# Substitutions in a nanobody against GTPase activating protein homolog 4

The target was GTPase activating protein homolog 4 (mgp4) from Dictyostelium discoideum.

Target sequence: IPIEEIMFKQKSKFPNLDIPYILVLLVNLIKKLDNGMGMKTEGIFRIPGHTSEVNALKKLINEQGEYQFPPDLYSIHPIASLLKLWLREMPQPLIPNYVYDKSLECQSIEEFIVFFKFLPASNQKIITYLAGFLNELVQPDNVVTSKMNLDNVAMVFAPSFLRCDSQDMILANVDREKTLVKLIIEGYLKLS

Starting nanobody, numbered sequentially along the chain: EVQLVESGGGLVQPGGSLRLSCAASGFRFSSYAMGWFRQAPGQEREFVAFITWDSGETDYSDSAKGRFTISRDNAKNTVYLQMNSLKPEDTGVYFCAASRDYWTEGDFYDYWGQGTQVTVSS

Folding the sequences together gives this model.
């Protein structure tokens, strides 16, 4: 479902929320569960949640909307997997294909911002929100336990931010996509 | 050029075993998650198993869990699917696929092999 349609449908229930509710729900669950230690979970975003649990969560959220998860939901990995999956399933990537090549030329966050400011407002807000979350995730006090540093997180999130449409360029662009996502995470304060 | 070449398929009786192999070339194998998918005639392709980059974590479809084992040998650029206790319902073409992340949705995989036929019949 396109971002614009999601925002239209949620407006009656969340009139002041300017990003998709599911994104806020999943990020808040990661931060809140395991007694507030979710971002310190070893291998977060690298270790897959069990497929049956990811599918069950997806179904629950799609059918119920804003339902609170039971207090005894203890595993972070299905929630982390679902966040990546939700982003990957969007009809268009967060960084739209029409700026893909130009984005990969960026060597600094300032160069990225030149294109970023002309993206749809929803894309800008979602990218800024995620970049802030990922910046917090990769802080040293989380990484010492999670073992997921900036390089690791950028690598696993690159497919959630970008999609290469040229099959012969996929390999050539792997490290470039990672580098761009690292720039976005490190420079997120400048996006707002 | 990326190539994924499956082998090891064949005809087997119910309860039997097969080991599928997928030889990969043309990319940095150790940086890719690998998956196995299967397709019966007239059916959509369905997820069987995936394995993360460094022979770390795996998961399986409900129908494969407990019977199939995915593994990888990064030195040989090869991913395997050991299939035990085979049933007629396991019949189909088995494909290996490569992606930068683990997914159960086949449309998210970047590279695909040609497939190998597995037939389970009495």
């Amino acid at each position: 479902i396109p971002i614009e349609e999601i925002m239209f449908k949620q407006k009656s229930k969340f009139p002041n929320l300017d990003i998709p509710y599911i994104l806020v729900l999943l990020v808040n669950l990661i931060k809140k569960l395991d007694n507030g230690m979710g971002m310190k979970t070893e291998g977060i975003f690298r270790i897959p949640g069990h497929t049956s649990e990811v599918n069950a969560l997806k179904k629950l959220i799609n059918e119920q909307g804003e339902y609170q998860f039971p207090p005894d939901l203890y595993s972070i990995h299905p929630i982390a997997s679902l966040l990546k999956l939700w982003l990957r399933e969007m009809p268009q990537p967060l960084i739209p294909n029409y700026v893909y090549d130009k984005s990969l030329e960026c060597q600094s966050i300032e160069e990225f911002i030149v294109f970023f400011k002309f993206l749809p407002a929803s894309n800008q807000k979602i990218i800024t929100y995620l970049a802030g979350f990922l910046n917090e995730l990769v802080q040293p006090d989380n990484v010492v336990t999670s073992k997921m540093n900036l390089d690791n997180v950028a690598m696993v999130f690159a497919p959630s931010f970008l999609r290469c449409d040229s099959q012969d360029m996929i390999l050539a662009n792997v490290d470039r996509e990672k580098t761009l996502v690292k720039l976005i995470i490190e420079g997120y304060l400048k996006l707002s | 050029e990326v190539q994924l070449v499956e082998s090891g398929g064949g005809l087997v009786q119910p309860g039997g075993s097969l080991r599928l192999s997928c030889a990969a070339s043309g990319f940095r194998f150790s940086s890719y998650a690998m998956g196995w998918f299967r397709q019966a005639p007239g059916q959509e392709r369905e997820f069987v198993a995936f394995i993360t980059w460094d022979s770390g974590e795996t998961d399986y479809s409900d129908s494969a869990k407990g019977r199939f084992t995915i593994s990888r040998d990064n030195a040989k650029n090869t991913v395997y699917l050991q299939m035990n206790s085979l049933k007629p319902e396991d019949t189909g073409v088995y494909f290996c696929a490569a992606s930068r992340d683990y997914w159960t949705e086949g449309d998210f995989y970047d590279y695909w092999g040609q497939g190998t036929q597995v037939t389970v019949s009495s």

All structures and binding outcomes described here were predicted by computer, not measured.

## Round 1: D59S and Y102W

Together, D59S in CDR2 and Y102W in CDR3 were strongly disfavored by the calculation, and the starting design remained the parent. Binder D59 had hydrogen-bonded to the backbone and side chain of target T51, which the shorter serine hardly reached. Binder Y102 had hydrogen-bonded to target S81 and K84; tryptophan, lacking the hydroxyl, rested against them and bonded to the target's R46 backbone instead. Either loss of polar contacts could have been responsible.

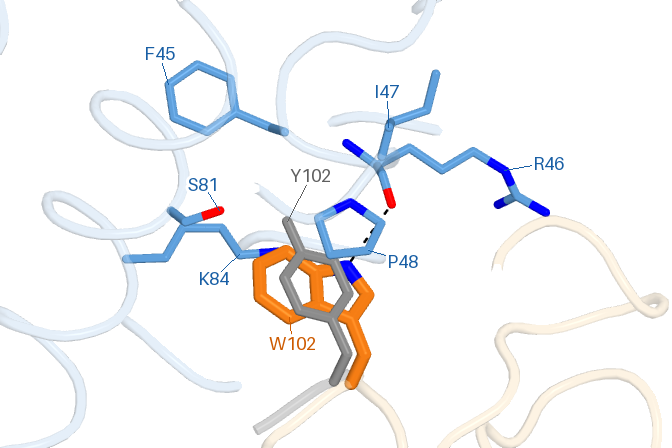
Y102W is shown with the old side chain gray, the new one orange, and target residues including R46, P48, S81 and K84 blue. In every panel, a dashed line is a polar contact in that particular model; the text follows the consensus of the predictions, so the two can differ.

## Round 2: R28T and W103Y

R28T in CDR1 with W103Y in CDR3 came out ahead in the prediction and gave the new parent. Neither residue at binder position 28 made a lasting target contact. Binder W103 had lain against the target's helical K84, L85 and R88, whereas the smaller tyrosine kept only R88. Neighboring Y102 also lost contact with target I47 and its bond to K84. These losses did not explain the gain, and neither substitution could be credited alone.

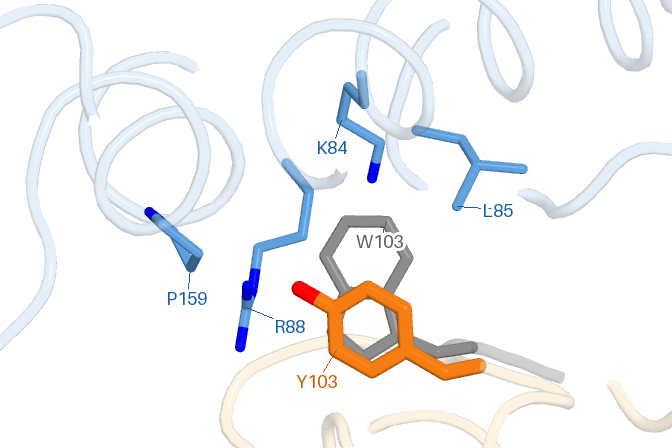
W103Y is shown beside target K84, L85, R88 and P159.

## Round 3: T28R, S31D and R100M

The combination of T28R, S31D and R100M fell far behind the parent and was dropped. In CDR3, methionine preserved packing against target V174 but could not replace the salt bridge from binder R100 to target E177, a plausible cause of the decline. In CDR1, D31 made no steady contact. A new salt bridge from binder R28 to target D175 and a hydrogen bond from binder Y103 to target R88 did not rescue the design.

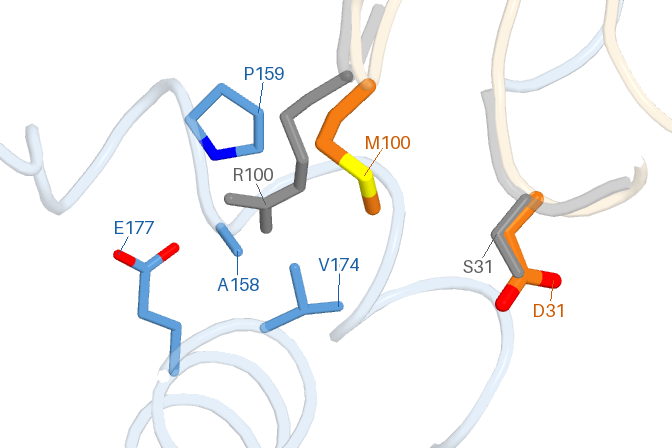
R100M and S31D are shown with target A158, P159, V174 and E177.

## Round 4: S31D and F50W

S31D paired with F50W was disfavored, so the parent stood. Binder position 31 again had no stable partner. In CDR2, tryptophan kept the phenylalanine's contact with target P48 and added a hydrogen bond to T51. The larger ring may have fitted less comfortably, although the contacts revealed no penalty.

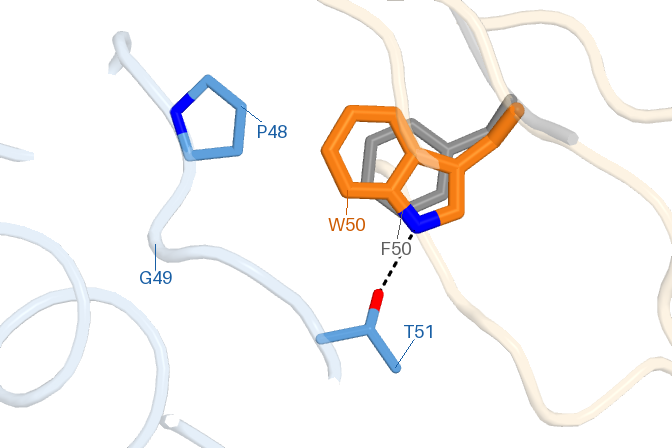
F50W is shown near target P48, G49 and T51.

## Round 5: T28I and S31D

With T28I and S31D, the design came out about level with the parent and was not adopted. Neither CDR1 position engaged the target before or after. Elsewhere, binder D59 gained packing against target T51, while binder Y111 lost it against target Q167. S31D thus appeared tolerable, which cast suspicion on its companions in the previous two rounds.

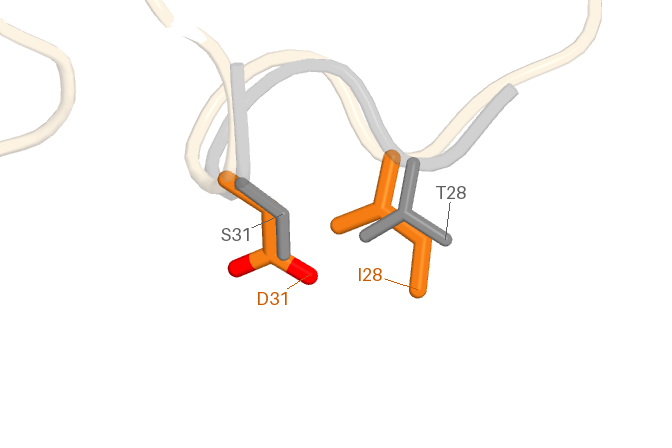
T28I and S31D are shown, with no target residue near enough to draw.

## Round 6: S31D and S99T

Combining S31D with S99T in CDR3 put the design far behind in the prediction, and it was discarded. Neither position held a steady target contact, and binder Y102 even regained its contacts with target I47 and K84, leaving the result unexplained at the interface. Since S31D had seemed harmless, the branched threonine may have disturbed the shape of CDR3.

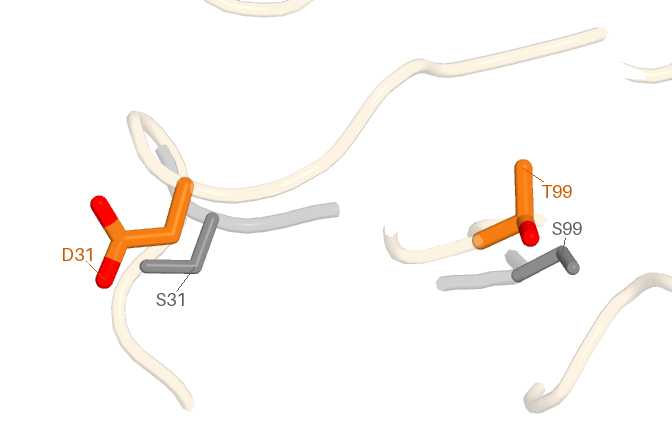
S31D and S99T are shown without target residues, none lying close enough.

## Round 7: E57F and R100W

E57F in CDR2 and R100W in CDR3 were heavily disfavored as a pair and were not kept. In the parent, E57 lay against target I47 and P48, while R100 touched target V174 and paired with E177. The variant could not be placed reliably on the target, so its contacts were uncertain. Tryptophan could not supply arginine's charge, but either bulky replacement might have done the damage.

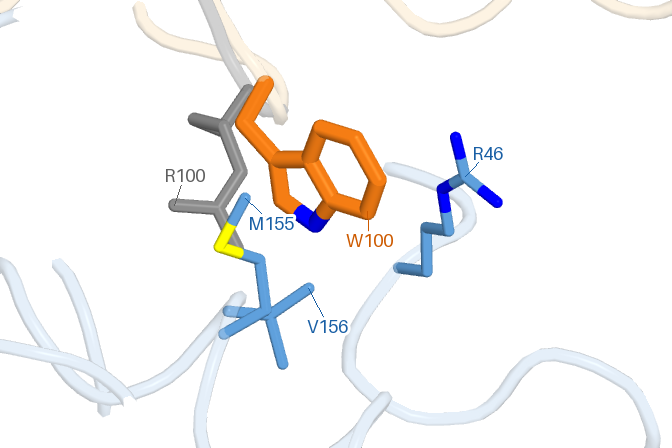
R100W is shown with the old binder laid onto the new pose, near target R46, M155 and V156.

## Round 8: S30D, S31D, Y32W, F50Y and D110E

The set S30D, S31D, Y32W, F50Y and D110E was favored by the calculation and became the parent. In CDR1, the aspartates found no steady partner, and W32 covered target L171 as tyrosine had. Binder Y50 retained the contact with target P48, an aromatic ring being a good match for proline. In CDR3, E110 still leaned on target I170 and bonded to Q167 through its own backbone. With the contacts essentially unchanged, the gain could not be traced to any one substitution.

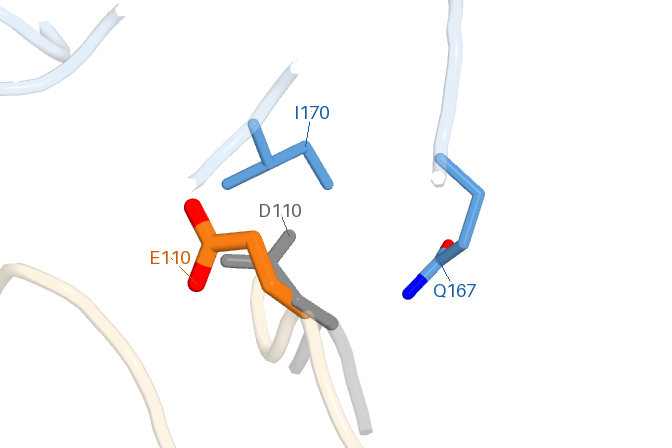
D110E is shown beside target Q167 and I170.

## Round 9: E57Y, D59T and E110S

A variant carrying E57Y, D59T and E110S came out far behind and was set aside. The parent's acidic residues had contacted target I47 and P48, T51, and Q167 and I170, respectively. No dependable arrangement of the new complex emerged. As in round 7, an aromatic residue at binder position 57 accompanied this result, suggesting a poor fit against the target loop, though it was never tested alone.

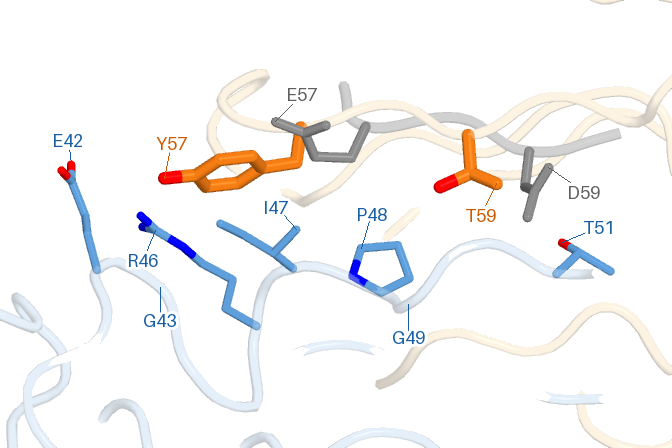
E57Y and D59T are shown with target residues including R46, I47, P48 and T51.

## Round 10: E57D

E57D alone left the prediction about unchanged, and the parent kept its glutamate. The shorter aspartate preserved the charge and the contact with target P48 but no longer reached I47. That contact from binder position 57 therefore seemed dispensable.

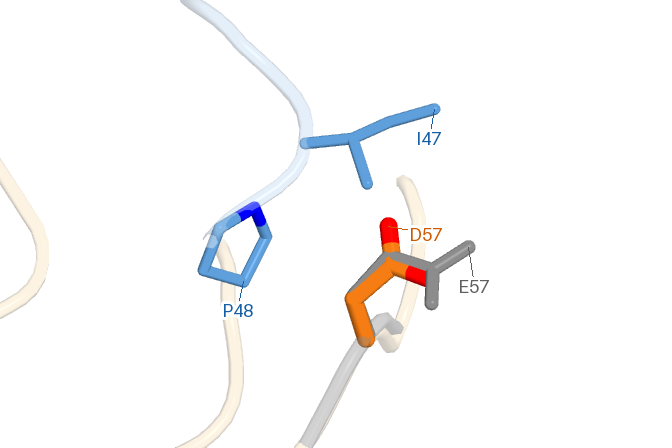
E57D is shown next to target I47 and P48.

## Round 11: E105Q

E105Q in CDR3 came out slightly ahead and was carried forward. Binder E105 had lacked a steady partner, whereas glutamine hydrogen-bonded to target E89. An amide can donate a hydrogen bond to a carboxylate that another carboxylate would repel, which probably accounted for the small gain.

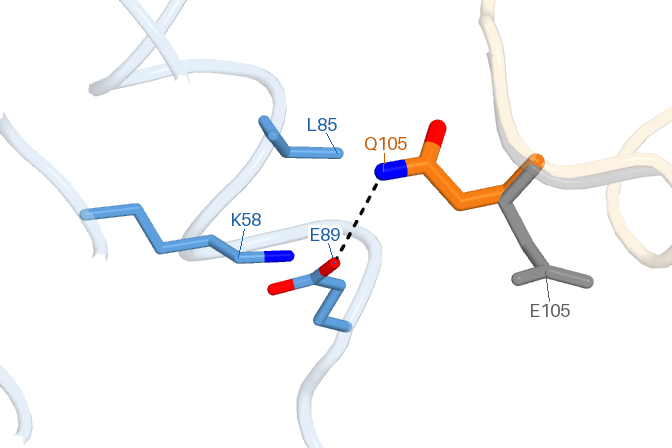
E105Q is shown with target K58, L85 and E89.

## Round 12: Y102W

Tried by itself, Y102W was disfavored, and tyrosine stayed. Binder Y102 had nestled against target I47, P48 and S81, hydrogen-bonding to S81. Tryptophan gave up that bond and the I47 contact, while gaining a bond to the target's R46 backbone and packing against K84. Other contacts shifted too, with binder Y111 trading target L171 for Q167. Tyrosine's size and hydroxyl apparently suited this site between loop and helix better.

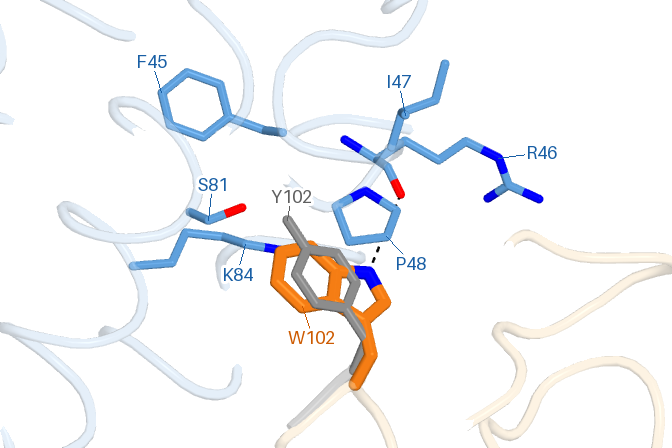
Y102W is shown among target F45, R46, I47, P48, S81 and K84.

## Round 13: S55R, Q105E and E110D

S55R, with the reversions Q105E and E110D, finished roughly even with the parent, which was retained. In CDR2, R55 formed a salt bridge to target E42 where serine had made no steady contact, but it also pressed against the like-charged target R46. Binder E105 lost the bond to target E89, while D110 kept the contacts of E110. Gains and losses may have cancelled.

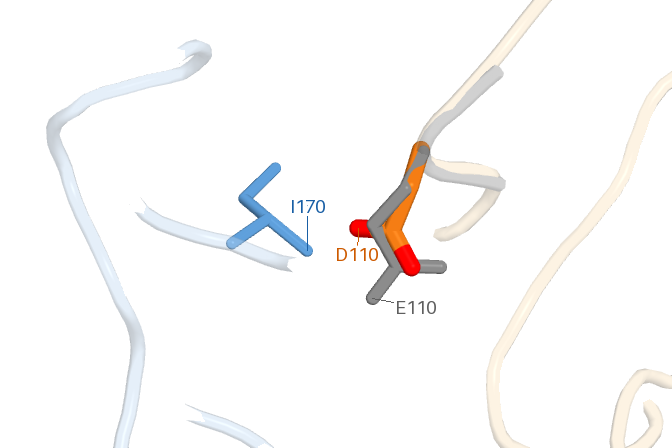
E110D is shown beside target I170.

## Round 14: D59S

D59S on its own came out behind in the prediction and was rejected. Serine still hydrogen-bonded to the side chain of target T51 but lost aspartate's backbone bond and packing there. Among other shifts, binder K65 gained a bond to target H50, and binder Q105 lost its bond to target E89. The carboxylate appeared to hold T51 more fully than a short hydroxyl could.

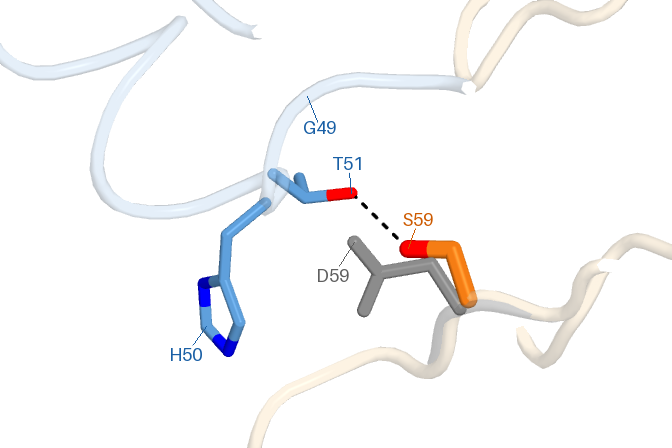
D59S is shown near target G49, H50 and T51.

## The final design

The best design arose in round 11 and carried R28T, S30D, S31D, Y32W, F50Y, W103Y, E105Q and D110E. It came out far ahead of the start, with a confidently predicted interface.

Final sequence: EVQLVESGGGLVQPGGSLRLSCAASGFTFDDWAMGWFRQAPGQEREFVAYITWDSGETDYSDSAKGRFTISRDNAKNTVYLQMNSLKPEDTGVYFCAASRDYYTQGDFYEYWGQGTQVTVSS

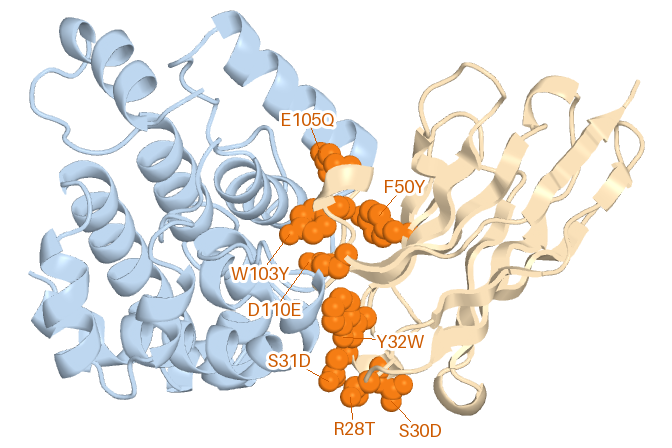
The whole final complex is shown with the target pale blue, the binder pale orange and side chains that differ from the start as orange spheres.

## What the predictions favored against this target

Along the target loop and adjoining T51, the predictions favored aspartate over serine at binder position 59 and tyrosine over tryptophan at 102, both shown by single substitutions. Target P48 was covered by binder Y50, T52, Y102 and residue 57, where either acid served. Binder W53 and D54 engaged target R46.

On the target helices, the favored design matched charges, pairing binder R100 with target E177 and binder D101 with target K84. Neutral glutamine at 105 was slightly preferred beside target E89. Aromatic residues supplied much of the packing: binder Y103 and F108 against target R88, and binder F27, W32 and Y111 around target L171.

The calculation disfavored designs with a hydrophobic replacement for binder R100, an aromatic residue at 57, tryptophan at 50 or threonine at 99. These looked best avoided, although each was tested only alongside other substitutions.